A nanobody against chorismate mutase

The starting design is a nanobody (VHH) modelled against a chorismate mutase from Selenomonadaceae. All structures and binding outcomes here come from computation, and none has been measured.

Target sequence: MQGIRGAITVENDTKEEIIVAVQKMLKSILSENDITSEDIGAAIFSATDDIKSAFPAFAARQLPGWNLVPLFDAQQLDIENSIRKCIRVLLLVNTDKTQKEIKHIYLGRAATLRPDIH

Starting design: QVQLQESGGGLVQPGGSLRLSCAASGDLSSIDLVGWYRQAPGHQRELVAVKISGDFSLYTESVKGRFTISRDNARKMVYLQMNSLKPEDTAVYYCNAEKLGGGGGYVYTHEYWGQGTQVTVSS

In silico complex, binder last:
């Protein structure tokens, strides 16, 4: 079992933008790590307190094949100077990949979370 | 480096169709995500459509069934086919491309934007 992290931001707190952002993040994680939804034991989302228009888990439920994936939404810690309108996920997955082979996905303004990688 | 240039906008009657084109300078095959956004006067820019690698496409609810995003890597083109156009579709449409990069087990995105093309739907 491995953990896979993702993060993404939205420009506007709207239901439609949140759904597309979460689905974009999840599909990118699955593609970059060569996994399917059947490999996912759980998905744990967090969102900053300026995300109010939809649950990230609701967005994930809309994806084909995600109806049996356990989903959980949490409040992200309100830390000074943290990225606004940000949605994060931790996927717990069944895979033969090592921690070094896992690819964590940072989209939108969330790419600035790892400036040392640039 | 990718530069994007939109074309195909114009004036159209309600119920009509337009095909927006987005020409990429540079290697579009290295681009992982393509999309279209729009901005009407007095409104914030909103997502219209995104195409994630393979056959997966996402649309905002108001355009589902009417708009189709597509991509032709050989011609370095991204398209938005807009059918059954309505006055509320009037906006400047922007092409977007995202390249996934990074290292050491991290993937992040570089974003590229076009200058926009005006679509006006009125009788």
């Amino acid at each position: 079992m491995q953990g896979i992290r993702g993060a993404i931001t939205v420009e506007n707190d709207t239901k439609e933008e949140i759904i597309v952002a979460v689905q974009k993040m999840l599909k990118s994680i699955l593609s970059e790590n060569d996994i399917t939804s059947e490999d996912i034991g759980a998905a744990i989302f967090s969102a900053t307190d300026d995300i109010k228009s939809a649950f990230p888990a609701f967005a994930a439920r809309q994806l084909p094949g995600w109806n049996l994936v356990p989903l959980f939404d949490a409040q992200q810690l309100d830390i000074e100077n943290s990225i606004r309108k940000c949605i994060r996920v931790l996927l717990l997955v069944n895979t033969d990949k090592t921690q070094k082979e896992i690819k964590h996905i940072y989209l939108g303004r969330a790419a600035t979370l790892r400036p040392d990688i640039h | 480096q990718v530069q994007l240039q939109e074309s195909g906008g114009g004036l159209v009657q309600p119920g009509g169709s337009l095909r927006l084109s987005c020409a990429a300078s540079g290697d579009l095959s290295s681009i992982d995500l393509v999309g279209w956004y729009r901005q009407a006067p007095g409104h914030q820019r909103e997502l219209v459509a995104v195409k994630i690698s393979g056959d997966f496409s996402l649309y905002t609810e108001s355009v589902k069934g009417r708009f189709t995003i597509s991509r032709d890597n050989a011609r370095k083109m991204v398209y938005l086919q807009m059918n059954s156009l309505k006055p509320e579709d009037t906006a400047v449409y922007y092409c977007n491309a995202e390249k996934l990069g990074g290292g050491g087990g991290y993937v992040y995105t570089h974003e590229y934007w076009g200058q926009g093309t005006q679509v006006t739907v009125s009788s």

Numbering runs sequentially along each chain, not by an antibody scheme, and residues belong to the binder unless labelled as the target's.

CDR3 lies along a target strand, with the backbones of G105, V107 and T109 hydrogen-bonded to the target backbone at H104 and Y106. In CDR2, I52, F56 and L58 rest on the helix bearing target V20, Q23, K24 and K27, while E98 of CDR3 forms a salt bridge with target K24. Framework residues reach target E11, N12, E16 and V20.

1. Y106K is predicted to bind more weakly than the starting design. The binder's tyrosine lies against target H104, Y106, R114 and I117, whereas the lysine variant cannot be placed reliably. A flexible, charged chain is probably a poor substitute for a broad ring here.

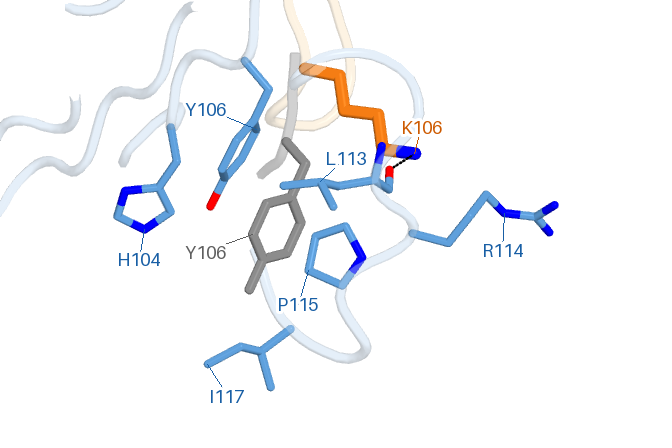
Y106K near target H104, Y106, R114 and I117, with the old side chain in gray, the new one in orange and target residues in blue. In every panel, a dashed line is a polar contact in that particular model; the text follows the consensus of the predictions, so the two can differ.

2. S53T/Y106E/V107S also weakens predicted binding, and the binder's position becomes uncertain. Beforehand, S53 only grazes target S31, while V107 sits against target K103 and I105. Losing the nonpolar surfaces of Y106 and V107 is a plausible cause, though the three edits cannot be separated.

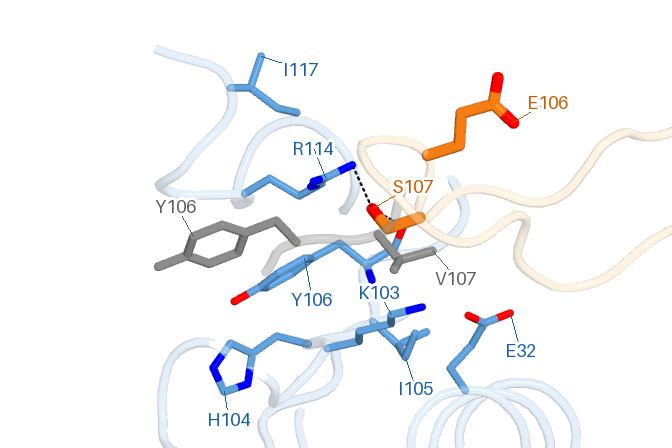
Y106E and V107S beside target K103, H104, I105 and Y106.

3. With V50K, the design is predicted to bind more weakly, so the start remains the best design so far. V50 in CDR2 lies at the edge of contact with target K24. The variant has no dependable modelled arrangement, but a longer, positive side chain could crowd or repel that lysine.

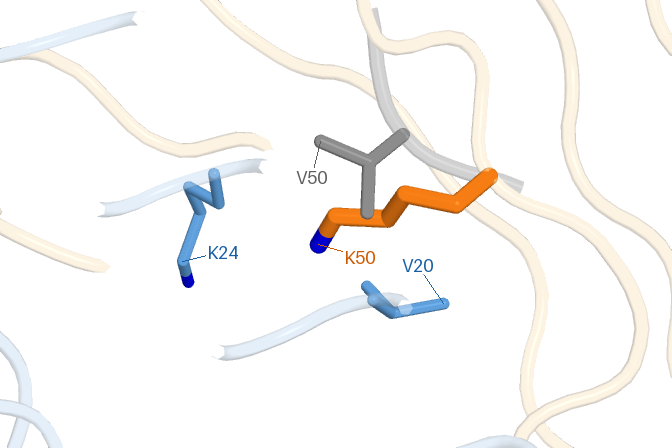
V50K with target V20 and K24.

4. G105R is predicted to bind more tightly and is carried forward. The backbone hydrogen bond to target H104 survives, and the new side chain leans on target K100. Next door, binder Y106 gains contact with target P115 and D116. The added packing seems to outweigh hydrogen bonds lost from T60, E61 and T109.

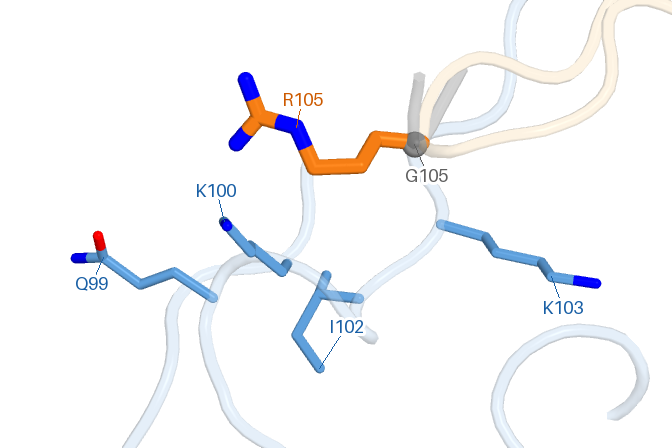
G105R near target Q99, K100, I102 and K103.

5. L33F/E98D makes predicted binding much tighter, giving a new best design so far. In CDR1, L33 touches target K24, while the larger F33 reaches target K27 too. D98 keeps the salt bridge to target K24 with a shorter chain, and backbone hydrogen bonds appear from I52 to target K27 and from E61 to target E16. The pair may fit better around the lysines, but neither edit can take the credit alone.

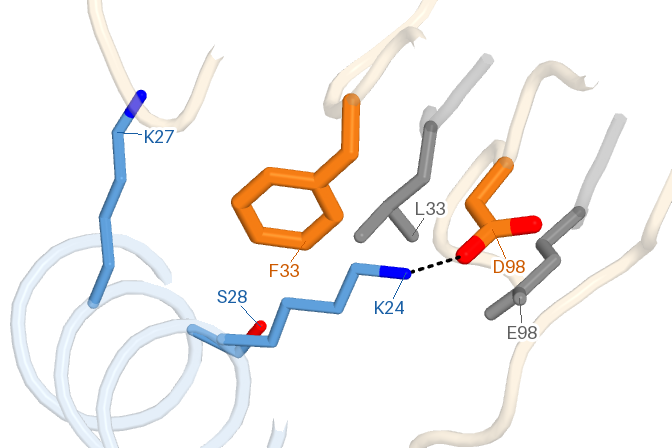
L33F/E98D beside target K24, K27 and S28.

6. V50A/Y106G is predicted to bind much more weakly and is dropped. Alanine still touches target V20, as valine does. Glycine, however, gives up the ring's contacts with target H104, Y106, P115 and D116, merely brushing the histidine, and R105 leaves target K100. The missing ring is the likelier cause, consistent with trial 1.

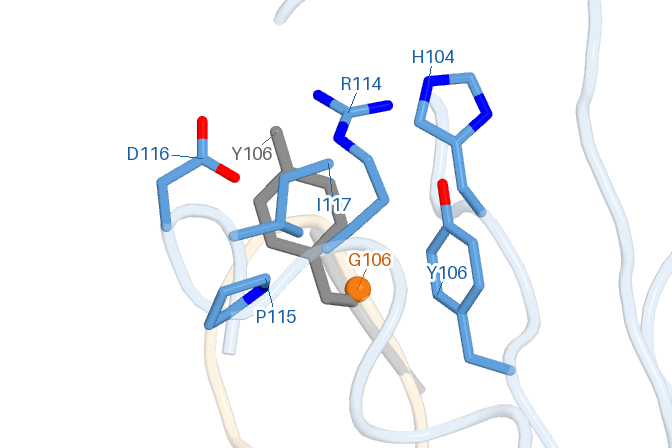
Y106G among target H104, Y106, P115 and D116.

7. For F56I, the prediction is tighter binding, and the edit is kept. F56 by now rests on target Q23, whereas isoleucine meets target P64 in a nearby loop. S53 gains contact with target K27, although the backbone hydrogen bonds gained in trial 5 are absent in this model. A smaller nonpolar group may let CDR2 settle more snugly.

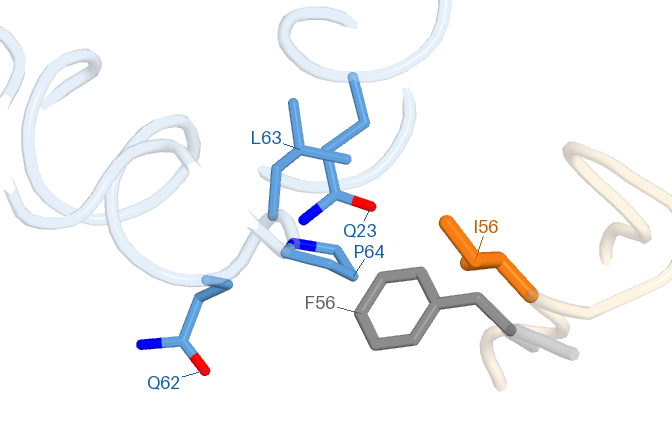
F56I near target Q23, L63 and P64.

8. L58V/Y108T/T109M is predicted to bind more tightly and becomes the best design so far. V58 retains leucine's contacts with target I19 and V20 and adds target E16. Positions 108 and 109 keep their partners, target R114 and L107 respectively. L47 and I52 gain packing against target V20, and I52 against target Q23, while L100 leaves target E32. A closer fit on the helix may explain the gain, but no edit is isolated.

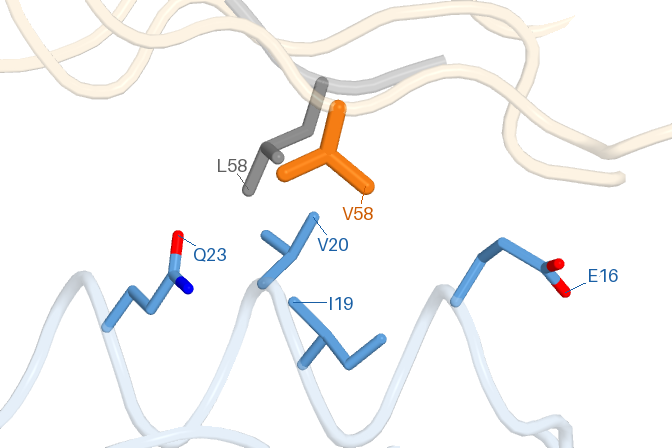
L58V with target E16, I19, V20 and Q23.

9. I52A/V107I gives weaker predicted binding and is set aside. I52 covers target V20 and Q23 and again has a backbone hydrogen bond to target K27, a residue that alanine scarcely reaches. Since I107 preserves valine's contacts, suspicion falls on the shortened side chain at 52.

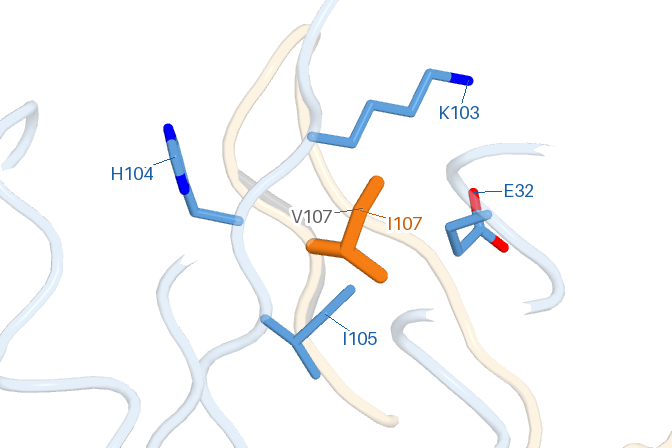
V107I beside target E32, K103, H104 and I105.

10. F33L/V107D is predicted to bind far more weakly and is not kept. Leucine holds on to target K24 but loses target K27. Aspartate forfeits valine's packing and its backbone bonds to target H104 and Y106, and puts a negative charge near target E32. Repulsion may disrupt the strand pairing, though both edits could contribute.

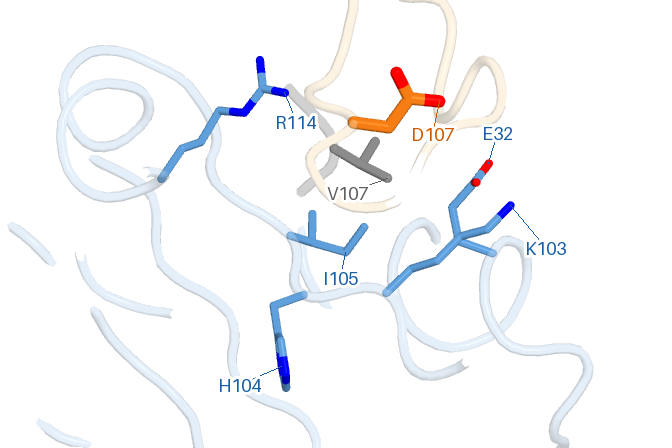
V107D near target E32, K103, H104 and I105.

11. V107R leaves predicted binding about the same, so valine stays. Arginine preserves the strand pairing and the contacts with target E32, K103 and I105, and adds a salt bridge to that glutamate. The cost of ordering a long chain and stripping away its water may cancel the benefit.

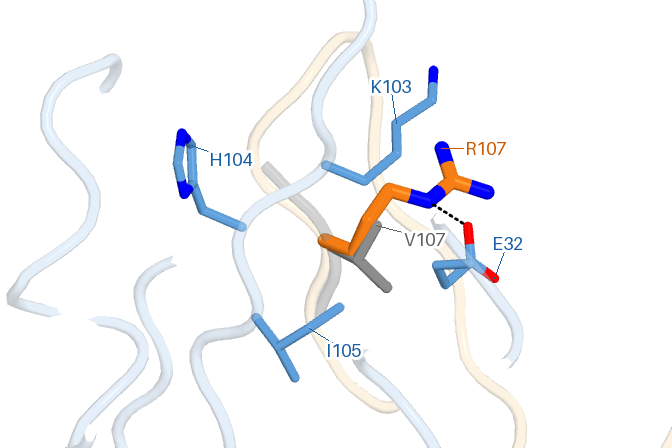
V107R with target E32, K103, H104 and I105.

12. With F33P/V58D, predicted binding is much weaker, and the edits are discarded. No trustworthy placement emerges, so only the old contacts offer clues. Proline removes the ring lying on target K24 and K27 and may distort CDR1, while aspartate would bring charge to target I19 and V20, close to the acidic target E16.

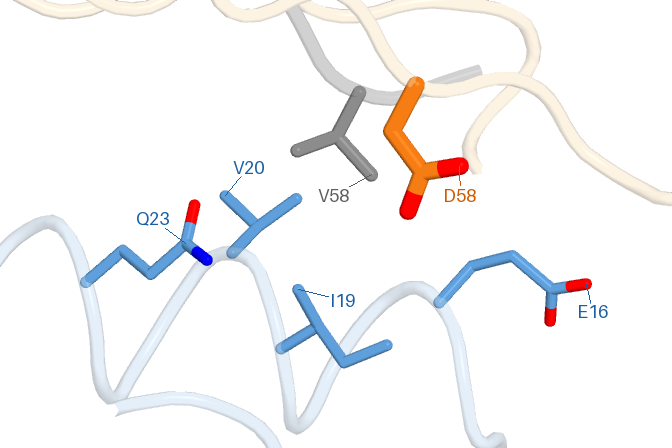
V58D beside target E16, I19, V20 and Q23.

13. F33E/D98E is predicted to bind much more weakly and is rejected. Both glutamates form salt bridges with target K24, but position 33 loses target K27. In CDR2, I52 loses contact with target Q23 and trades its hydrogen bond to target K27 for packing, while I56 leaves target P64. Extra charge pairing apparently cannot replace the fit of F33 with D98.

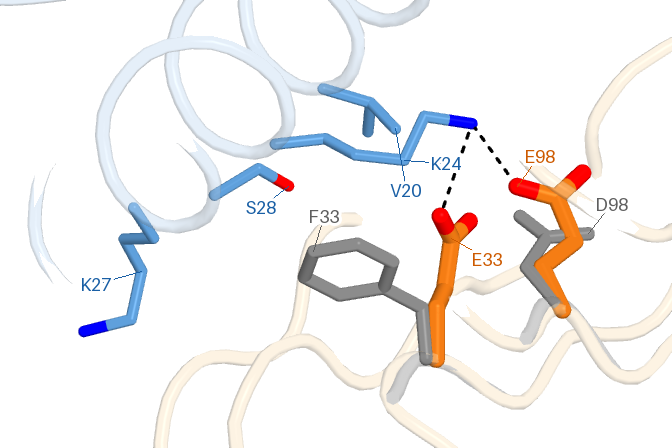
F33E/D98E near target V20, K24, K27 and S28.

14. N96G greatly weakens predicted binding, so asparagine stays. N96 only skims target K24, and glycine makes no lasting target contact. D32 gains a salt bridge to target K27, while V58, L100 and Y106 each lose some packing. Direct contacts do not explain so large an effect; perhaps asparagine supports the base of CDR3.

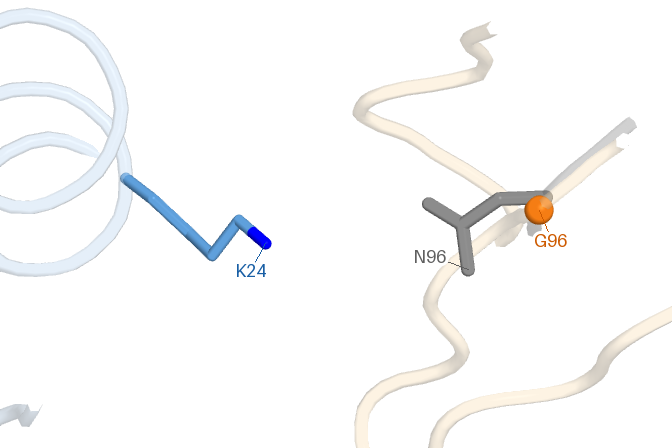
N96G with target K24.

15. V50P is predicted to bind more weakly and is dropped. Proline touches target V20 just as valine does, but backbone hydrogen bonds from R45 to target N12 and from I52 to target K27 disappear, and V58 leaves target E16. Proline may distort the strand that positions these residues.

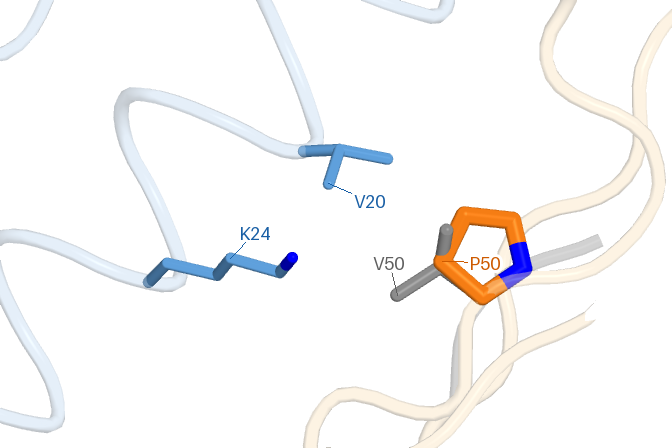
V50P beside target V20 and K24.

16. Y106R/V107H yields weaker predicted binding and is not adopted. R106 hydrogen-bonds to the backbone of target A111, L113 and R114 and touches target I117, but loses the ring's contacts with target H104 and D116. H107 maintains the strand pairing and hydrogen-bonds to target E32. The new polar bonds may not repay the loss of tyrosine, although histidine could share the blame.

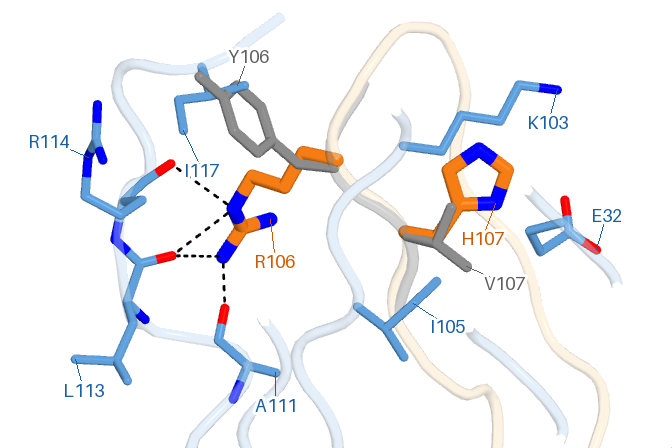
Y106R/V107H among target E32, I105, A111, L113 and R114.

17. G101V is predicted to bind about as tightly as the best design so far, which stays in place. Neither residue touches the target consistently, and small gains and losses elsewhere appear to balance.

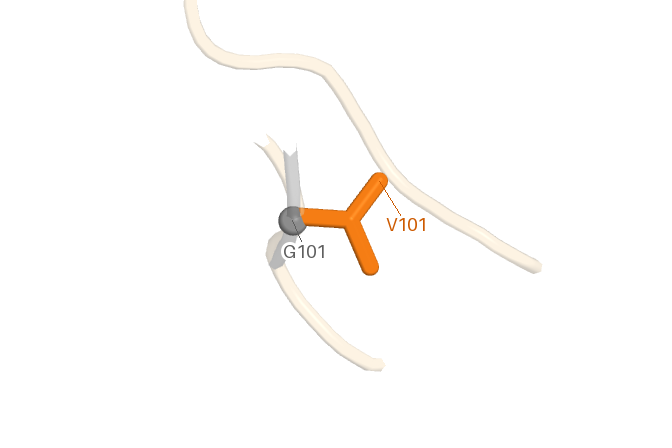
G101V, with no target residue near enough to draw.

The best design overall comes from trial 8 and carries L33F/F56I/L58V/E98D/G105R/Y108T/T109M. It is predicted to bind much more tightly than the start, and its interface is modelled with confidence.

Final design: QVQLQESGGGLVQPGGSLRLSCAASGDLSSIDFVGWYRQAPGHQRELVAVKISGDISVYTESVKGRFTISRDNARKMVYLQMNSLKPEDTAVYYCNADKLGGGGRYVTMHEYWGQGTQVTVSS

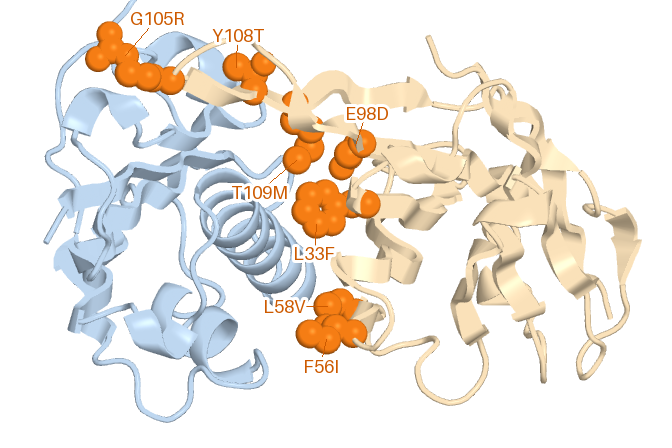
The final complex, with the target in pale blue, the binder in pale orange and side chains that differ from the start as orange spheres.

The predictions favor a binder that pairs CDR3 with the target strand from H104 to Y106. Along it, they prefer arginine to glycine at binder position 105, and tyrosine at 106, where every design with a replacement fares worse. Valine suffices at 107 and arginine is tolerated, but an acid facing target E32 looks unfavorable.

On the helix, the predictions favor aromatic F33 together with the short acid D98 around target K24 and K27. Nonpolar V50, I52 and V58 cover target V20, while I56 reaches target P64. The models argue against lysine or proline at 50 and glycine at 96 and, less directly, against shrinking I52 or placing acids at 33 and 58. Throughout, they reward close packing and intact strand pairing more consistently than added salt bridges or side-chain hydrogen bonds.